The starting design was an antibody Fv modelled against the copper resistance protein NlpE from Bacteroidia. All structures here were computed, and every verdict on binding is a prediction from the modelled interface, not a measurement.

Target sequence: MKQKLFLPILLIAVLFSACKKESTNDKQSEHSDSVIAVIHGSDSTTTAKTTIDWEGEYKGILPCEDCDGMEISLTLNFDYTFSQSISYIGKGGPYESQGNFEWGGSENIIVLKFEDGSQAKYLVSEEMITLLDENGERQGDEYVLRK

Starting design: VH: EVQLVQSGPELKKPGASVKVSCKASGYTPFVYTMNWVRQAPGQGLEWMGWINDPNEPPTYADDFKGRFVFSLDTSVSTAYLQISSLKAEDTAVYYCERLFPISNWGQGTLVTVSS VL: DIQVTQSPSSLSASVGDRVTITCITSTDIKLLANWYQQKPGKVPKLLISGTKNLLPGVPSRFSGSGSGTDFTLTISSLQPEDVATYYCLQYNPYSKTFGQGTKVEIK

In silico complex, binder last:
Amino acid sequence: MKQKLFLPILLIAVLFSACKKESTNDKQSEHSDSVIAVIHGSDSTTTAKTTIDWEGEYKGILPCEDCDGMEISLTLNFDYTFSQSISYIGKGGPYESQGNFEWGGSENIIVLKFEDGSQAKYLVSEEMITLLDENGERQGDEYVLRK
Amino acid sequence: EVQLVQSGPELKKPGASVKVSCKASGYTPFVYTMNWVRQAPGQGLEWMGWINDPNEPPTYADDFKGRFVFSLDTSVSTAYLQISSLKAEDTAVYYCERLFPISNWGQGTLVTVSS
Amino acid sequence: DIQVTQSPSSLSASVGDRVTITCITSTDIKLLANWYQQKPGKVPKLLISGTKNLLPGVPSRFSGSGSGTDFTLTISSLQPEDVATYYCLQYNPYSKTFGQGTKVEIK
Repeated sequence: MKQKLFLPILLIAVLFSACKKESTNDKQSEHSDSVIAVIHGSDSTTTAKTTIDWEGEYKGILPCEDCDGMEISLTLNFDYTFSQSISYIGKGGPYESQGNFEWGGSENIIVLKFEDGSQAKYLVSEEMITLLDENGERQGDEYVLRK
Repeated sequence: EVQLVQSGPELKKPGASVKVSCKASGYTPFVYTMNWVRQAPGQGLEWMGWINDPNEPPTYADDFKGRFVFSLDTSVSTAYLQISSLKAEDTAVYYCERLFPISNWGQGTLVTVSS
Repeated sequence: DIQVTQSPSSLSASVGDRVTITCITSTDIKLLANWYQQKPGKVPKLLISGTKNLLPGVPSRFSGSGSGTDFTLTISSLQPEDVATYYCLQYNPYSKTFGQGTKVEIK
């Protein structure tokens, strides 16, 4: 866990470059565990943004080191705004927040920009979004919010 | 539990530089924003700016553009505040603050600049 | 930058009194206001986020209200442990500004 946090975003960029060089196109996998790119590899017509019904409300309980879990309801809107309700199980809530999001990761990742300057990155796939760590990497199946 | 531990107090002369560290411990599942806040003796809190990515420019409040530089070293989970060309009016306690998952403050670092 | 004016700059009240601290911003910040408490010799502590959301462990005698340019922190029944300086913070996107603070004392 801490070692993944120490793998900087720079390392990811280097790996992408190496993958581009070796695979002749972004390793699908790159999208690699992207539900959308699995069949065709990565191209602009088969991204989560263009092919998935990503608008709507996603819910789940994410891990929390200093609480029993973070109960999250996250709503994505077509105008690229979002709203979030979060409760810290055993601590307090719900706390409401909001902001705008942008597409990244070749249109498979959304970057939520909260009004206080904080961010969250989610990989978008069918009926679910997966919270990525600060380096843009997956953290495991317990980091999923579902429609 | 997330803890922010800052480097110890500094005594400097005008014109010198100082680098304050803020080491985060504990797990965070979100990309966090590290805020820097200044409090001169007997004065209120001043937000200086924030940094959330070592590869993107930090955000600085207007009064802190210039001699104040934020940086991150994610390999050691540490944020830094560097102040160059120190002036007597830079004498203050400097705090780091992190909002996610729950708001937490460093213990503060007293920087004293005396001629 | 958005200007934040906090009033009063200090106040003295008796235990059990209702205390009200106000924060006026130079532009509409919607609900993007936080309240902080700093007890003498201590680091600041976030009490209320997003105008009205009490943080864990904050006594229910604290409440926040307002919107737009006018915001209020209320302590319904002042207690000795509430002696502190209180700060509002606006965080209308990508910018933050503290009010100058309100020192609260017991008479």

Numbering runs sequentially along each chain, not by an antibody scheme. Binder residues are labelled heavy or light, and unlabelled residues belong to the target.

The Fv sat over the target's stretch from Glu115 to Ala120. Light CDR3 met the acidic loop residues Glu115 and Asp116, while heavy Val31, Thr33 and Asn52 hydrogen-bonded to the backbone of the strand that follows. Heavy Phe30 lay against Met70, Ala120 and Leu131, and light CDR2 reached Tyr95.

## Heavy Ile102

The first mutant changed heavy isoleucine 102, which had no steady target contact, to arginine. The bottom line was that predicted binding was essentially unaffected. The pose shifted, and the arginine formed a salt bridge with Asp66 and packed on Tyr88. Why this brought no gain was unclear, and the starting design remained the parent sequence.

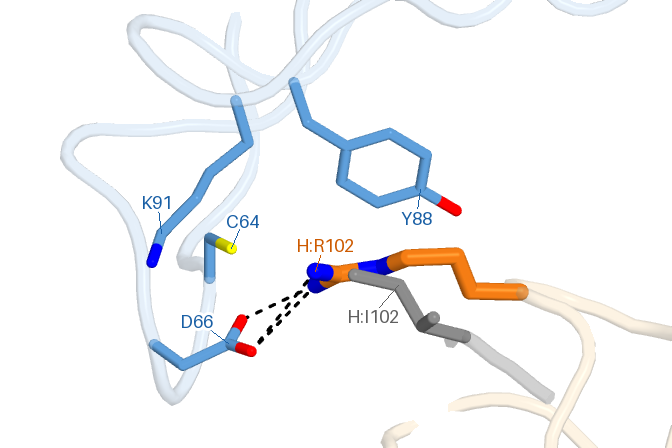
Heavy isoleucine 102 to arginine near Asp66 and Tyr88, with the old side chain gray, the new one orange and target residues blue. Dashes in these pictures mark polar contacts in a single prediction; a bond that most other predictions lack is treated as absent in the text.

## Light Pro56

Light proline 56, which rested against Lys91 and Tyr95, went to lysine. The outcome was a predicted loss of binding, and the mutant could not be placed reliably. A flexible, positive side chain may have been a poor substitute for a compact ring so close to Lys91.

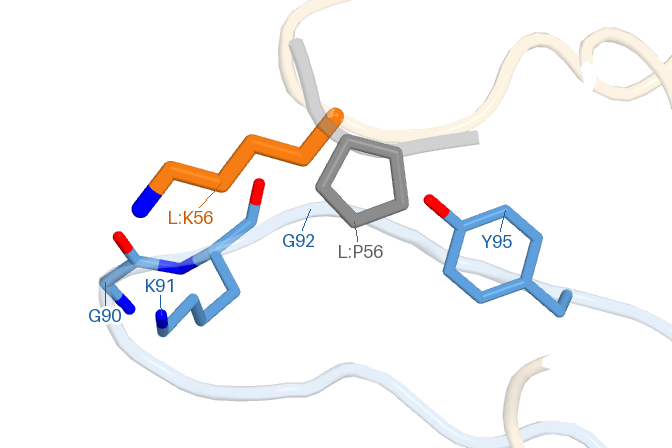
Light proline 56 to lysine near Lys91 and Tyr95, overlaid on the parent's pose.

## Heavy Gly26 and light Tyr91

Heavy glycine 26, which grazed Glu65, became histidine, and light tyrosine 91, which packed against Glu115 and Asp116, became glutamine. With both in place, the binder was predicted to underperform the parent sequence. No dependable pose emerged. Losing the aromatic face against the acidic loop was a plausible cause, as was crowding where the glycine had been.

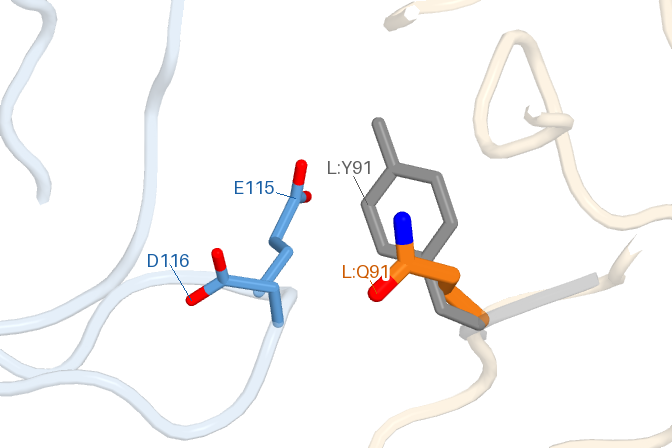
Light tyrosine 91 to glutamine beside Glu115 and Asp116, overlaid on the parent's pose.

## Heavy Tyr27 and Thr33

This mutant changed heavy tyrosine 27 to glutamine and heavy threonine 33 to leucine. The tyrosine had contacted Glu65 and hydrogen-bonded to Gln139, while the threonine bonded to the backbone of Gly117 and Ser118. The binder ended up with far worse predicted binding and an uncertain placement. Leucine has no hydroxyl to offer the strand, though the missing tyrosine may have mattered as much.

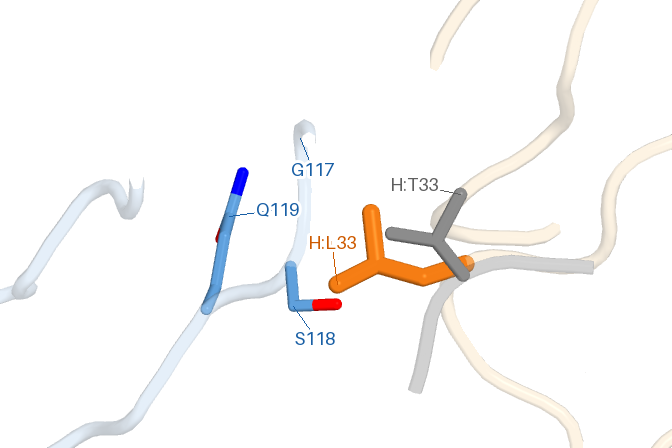
Heavy threonine 33 to leucine beside Gly117, Ser118 and Gln119, overlaid on the parent's pose.

## Light Pro93

Light proline 93, which packed on Glu115, was changed to arginine. Predicted affinity rose, and this mutant became the parent sequence. The new residue made a backbone-to-backbone hydrogen bond with Glu115. In the shifted pose, heavy Val31 gained packing on Ser118 and Ala120, while heavy Thr33 lost its bonds to the strand. Proline lacks a backbone NH, so the gain may have come from freeing the main chain rather than adding charge.

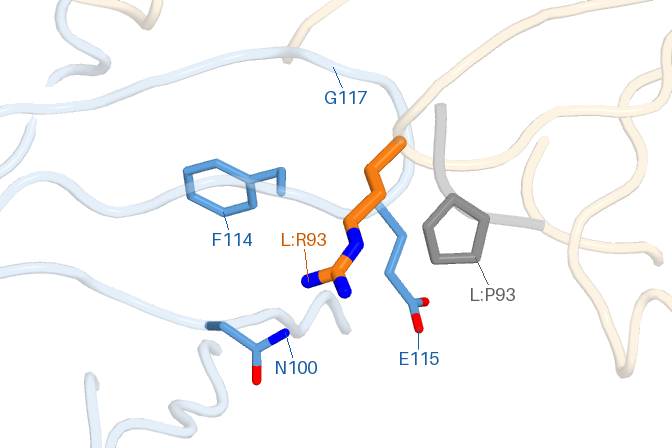
Light proline 93 to arginine near Asn100, Phe114 and Glu115.

## Light Leu54 and Tyr91

Light leucine 54, by now only brushing Tyr95, became methionine, and light tyrosine 91, still against Glu115 and Asp116, became alanine. The bottom line was much poorer predicted binding, with no trustworthy pose. Cutting a ring down to a methyl group looked the more disruptive substitution, but their effects could not be separated.

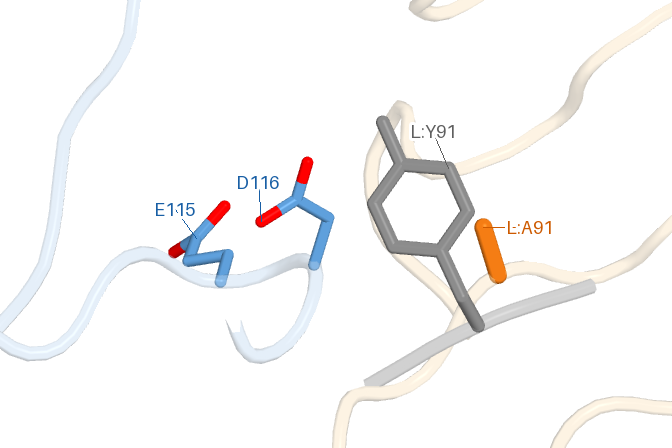
Light tyrosine 91 to alanine beside Glu115 and Asp116.

## Heavy Asn52 and Pro54

Heavy asparagine 52 went to glutamate and heavy proline 54 to tryptophan. The asparagine had bonded to the Gly117 backbone and packed on Gln119, whereas the proline had no lasting contact. The outcome was a large predicted loss of binding, and the model found no convincing placement. Glutamate's side chain cannot donate a hydrogen bond as asparagine's can, and tryptophan may have distorted the loop.

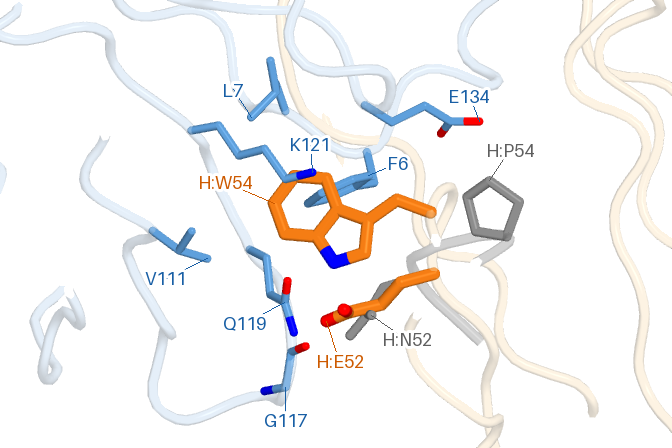
Heavy asparagine 52 to glutamate and proline 54 to tryptophan near Gly117, Gln119 and Lys121, overlaid on the parent's pose.

## Light Lys96

Light lysine 96, hydrogen-bonded to the Asp116 backbone, was changed to asparagine. With asparagine in place, the binder was predicted to fall short of the parent sequence. The shorter residue made no steady contact, and the pose moved, pulling heavy Val31 off Ser118 and Ala120 while adding contacts elsewhere. Lysine's reach and positive charge probably suited the acidic loop better.

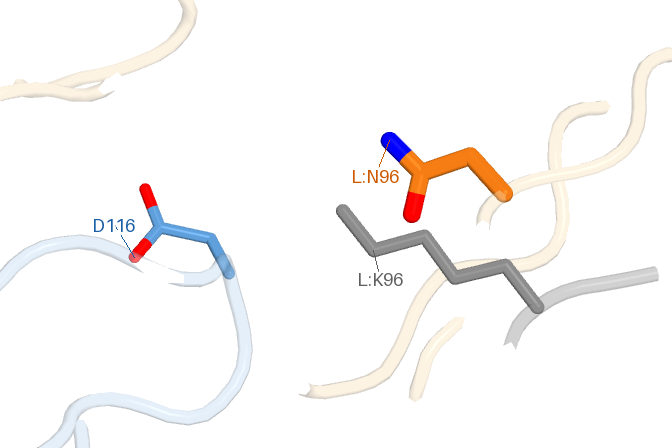
Light lysine 96 to asparagine near Asp116.

## Heavy Asp53 and light Arg93

Heavy aspartate 53, salt-bridged to Lys121, became leucine, and light arginine 93, backbone-bonded to Glu115, became lysine. The pair ended up binding far worse in the prediction, without a reliable pose. Lysine could in principle have kept the backbone bond, so suspicion fell on the lost salt bridge, though neither substitution was tried alone.

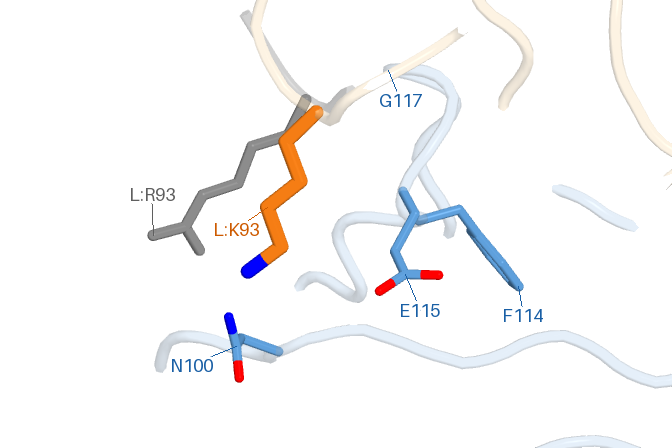
Light arginine 93 to lysine near Asn100 and Glu115, overlaid on the parent's pose.

## Heavy Val31 and light Arg93

Heavy valine 31, packed against Ser118, Gln119 and Ala120, became serine, and light arginine 93, with its backbone bond to Glu115, became glutamine. Predicted affinity went up, making this the parent sequence.

The serine hydrogen-bonded to the Gln119 backbone. The glutamine kept the Glu115 bond, packed on that residue and added a hydrogen bond to Asn100. Heavy Tyr32 also engaged Leu132 and Asp133, although light Lys96 lost its bond to Asp116. Neutral polar groups seemed to suit these sites, but either substitution could have driven the gain.

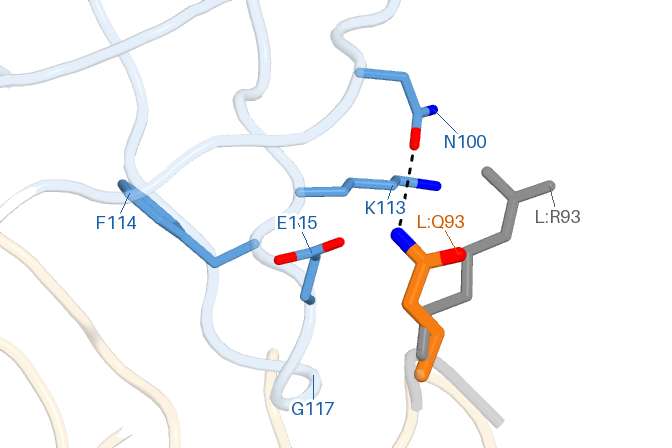
Light arginine 93 to glutamine among Asn100, Lys113, Phe114 and Glu115.

## Heavy Pro29

Heavy proline 29, loosely touching Met70, Leu131, Gln139 and their neighbors, went to lysine. The bottom line was little change in predicted binding. The lysine packed on Gln139 and bonded to it through its own backbone, but heavy Tyr32 let go of Leu132 and Asp133. Gains and losses may have cancelled, and the parent sequence was kept.

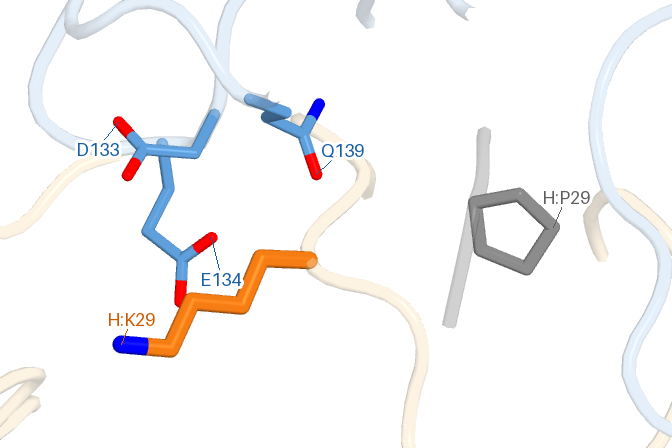
Heavy proline 29 to lysine near Asp133, Glu134 and Gln139, with the parent overlaid on the new pose.

## Heavy Phe30 and light Tyr91

Heavy phenylalanine 30 became glutamate and light tyrosine 91 became asparagine. The former had nestled among Leu62, Met70, Ile72 and Leu131, and the latter against Glu115 and Asp116. The outcome was a steep predicted loss of binding, with the placement unresolved. A carboxylate would be costly to bury in that hydrophobic patch, although the tyrosine's removal could also explain the result.

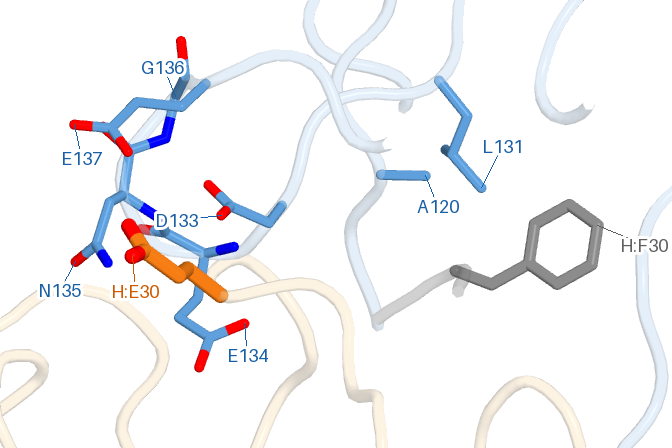
Heavy phenylalanine 30 to glutamate near Leu131, Asp133 and Glu134, overlaid on the parent's pose.

## Heavy Phe30 and Ile102

Heavy phenylalanine 30, in that same patch, became isoleucine, and heavy isoleucine 102, now resting on Tyr88, became arginine. With these in place, the binder was predicted to outbind the parent sequence by a wide margin, and replaced it.

Heavy Ile30 packed on Met70, while heavy Arg102 salt-bridged to Asp66 and lay against Tyr88. An unfavorable approach of heavy Glu1 to Asp66 also disappeared. The arginine alone had made little difference in the starting design, so the gain could have reflected the smaller hydrophobe, the changed background or the combination.

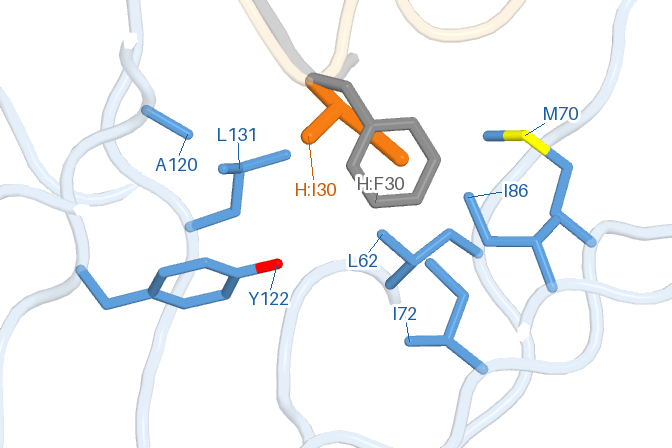
Heavy phenylalanine 30 to isoleucine near Met70, Ile72 and Leu131, with the parent overlaid on the new pose.

## Heavy Phe100

Heavy phenylalanine 100, which packed on Ser97, Phe114 and Ser118, went to glutamate. The binder ended up binding about as well as before in the model, and the parent sequence stayed. The glutamate found no steady partner, and heavy Leu99 lost touch with Asp116. The contacts did not explain this tolerance, which suggested the ring contributed little.

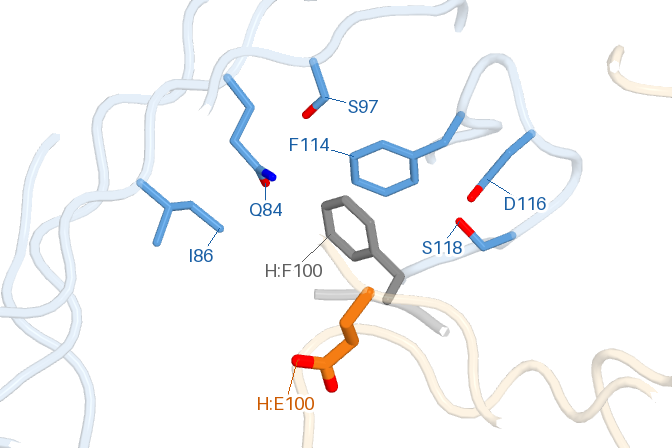
Heavy phenylalanine 100 to glutamate near Ser97, Phe114 and Ser118.

## Light Leu54

Light leucine 54, in glancing contact with Tyr95, was changed to glutamate. Predicted affinity fell. The glutamate made no lasting contact and little else changed, leaving the cause uncertain. Extra negative charge facing an acidic target, or an effect on the loop itself, might have been responsible.

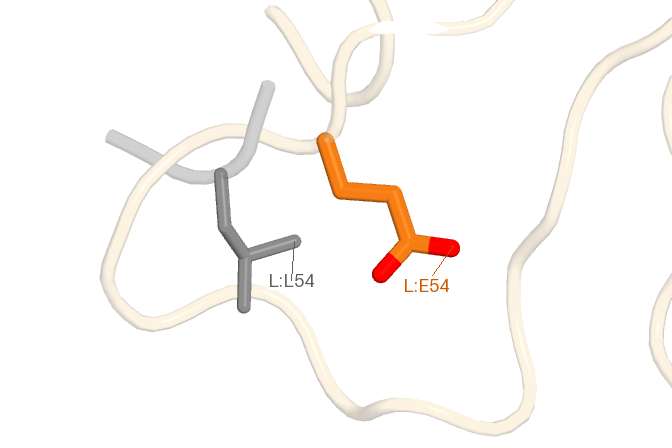
Light leucine 54 to glutamate, with no target residue close enough to be drawn.

## Heavy Ser31 and light Tyr91

Heavy serine 31, bonded to the Gln119 backbone, became asparagine, and light tyrosine 91, against Glu115 and Asp116, became isoleucine. The bottom line was far poorer predicted binding. In a shifted pose, the asparagine merely skimmed Ser118 and Gln119, the isoleucine held only Asp116, and heavy Tyr27 lost its bond to Glu65. The pair appeared to loosen the hold on both strand and loop.

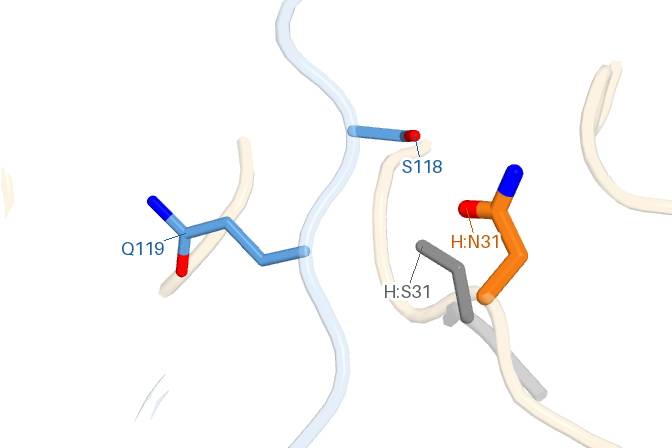
Heavy serine 31 to asparagine beside Ser118 and Gln119.

## Heavy Leu99 and Phe100

Heavy leucine 99, packed on Asp116, became proline, and heavy phenylalanine 100, against Ser97, Phe114 and Ser118, became arginine. The outcome was no real change in predicted binding, so neither was kept. The proline made only faint contact, while the arginine salt-bridged to Asp116 and hydrogen-bonded to Ser118. However, the pose shifted and light Gln93 lost its bonds to Asn100, Lys113 and Phe114, possibly offsetting the gain.

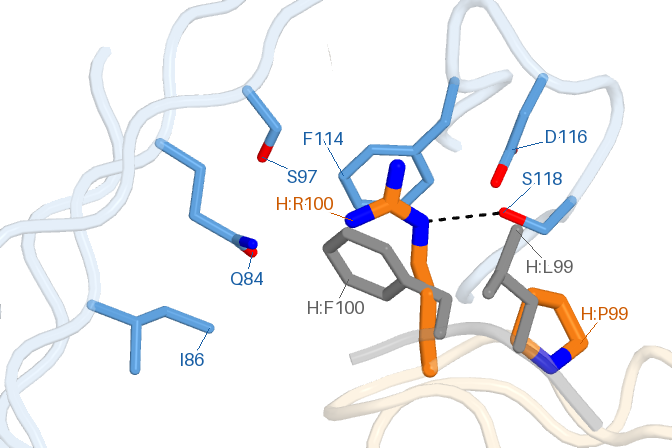
Heavy leucine 99 to proline and phenylalanine 100 to arginine near Phe114, Asp116 and Ser118.

## What this target wants

The best design came from the mutant pairing heavy Ile30 with heavy Arg102, and it also carried heavy Ser31 and light Gln93. It had a confidently modelled interface and was predicted to bind far better than the starting design.

Final design: VH: EVQLVQSGPELKKPGASVKVSCKASGYTPISYTMNWVRQAPGQGLEWMGWINDPNEPPTYADDFKGRFVFSLDTSVSTAYLQISSLKAEDTAVYYCERLFPRSNWGQGTLVTVSS VL: DIQVTQSPSSLSASVGDRVTITCITSTDIKLLANWYQQKPGKVPKLLISGTKNLLPGVPSRFSGSGSGTDFTLTISSLQPEDVATYYCLQYNQYSKTFGQGTKVEIK

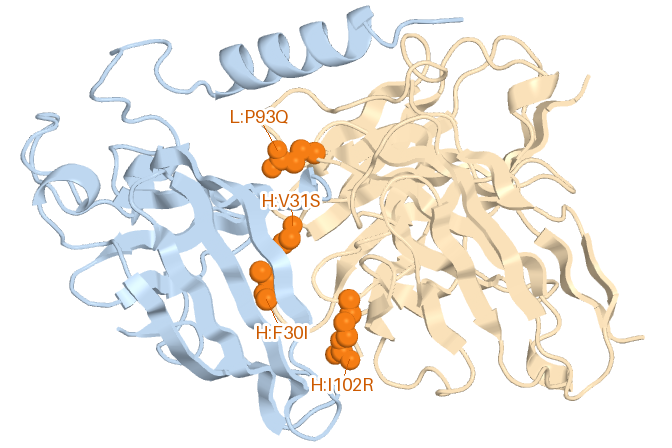
The final complex, with the target pale blue, the binder pale orange and side chains that differ from the start as orange spheres.

The predictions favored hydrogen bonding along the target's Lys113 to Gln119 stretch. That meant small hydroxyl side chains at heavy 31 and 33, and glutamine at light 93, where the backbone could also pair with Glu115. Against the acidic loop they favored lysine at light 96 and tyrosine at light 91. Every mutant lacking that tyrosine fared worse, though each carried a second substitution.

Around this center, the best model placed an aliphatic residue at heavy 30 against Met70, arginine at heavy 102 by Asp66 and Tyr88, and aspartate at heavy 53 opposite Lys121. Heavy 29 and 100 were tolerant, and a new salt bridge did not guarantee a predicted gain.

The predictions argued against proline at light 93, lysine at light 56, glutamate at light 54 and asparagine at light 96. More tentatively, from paired substitutions, they discouraged acids at heavy 30 or 52, and replacing the polar groups at heavy 33 or 53 with hydrophobic ones.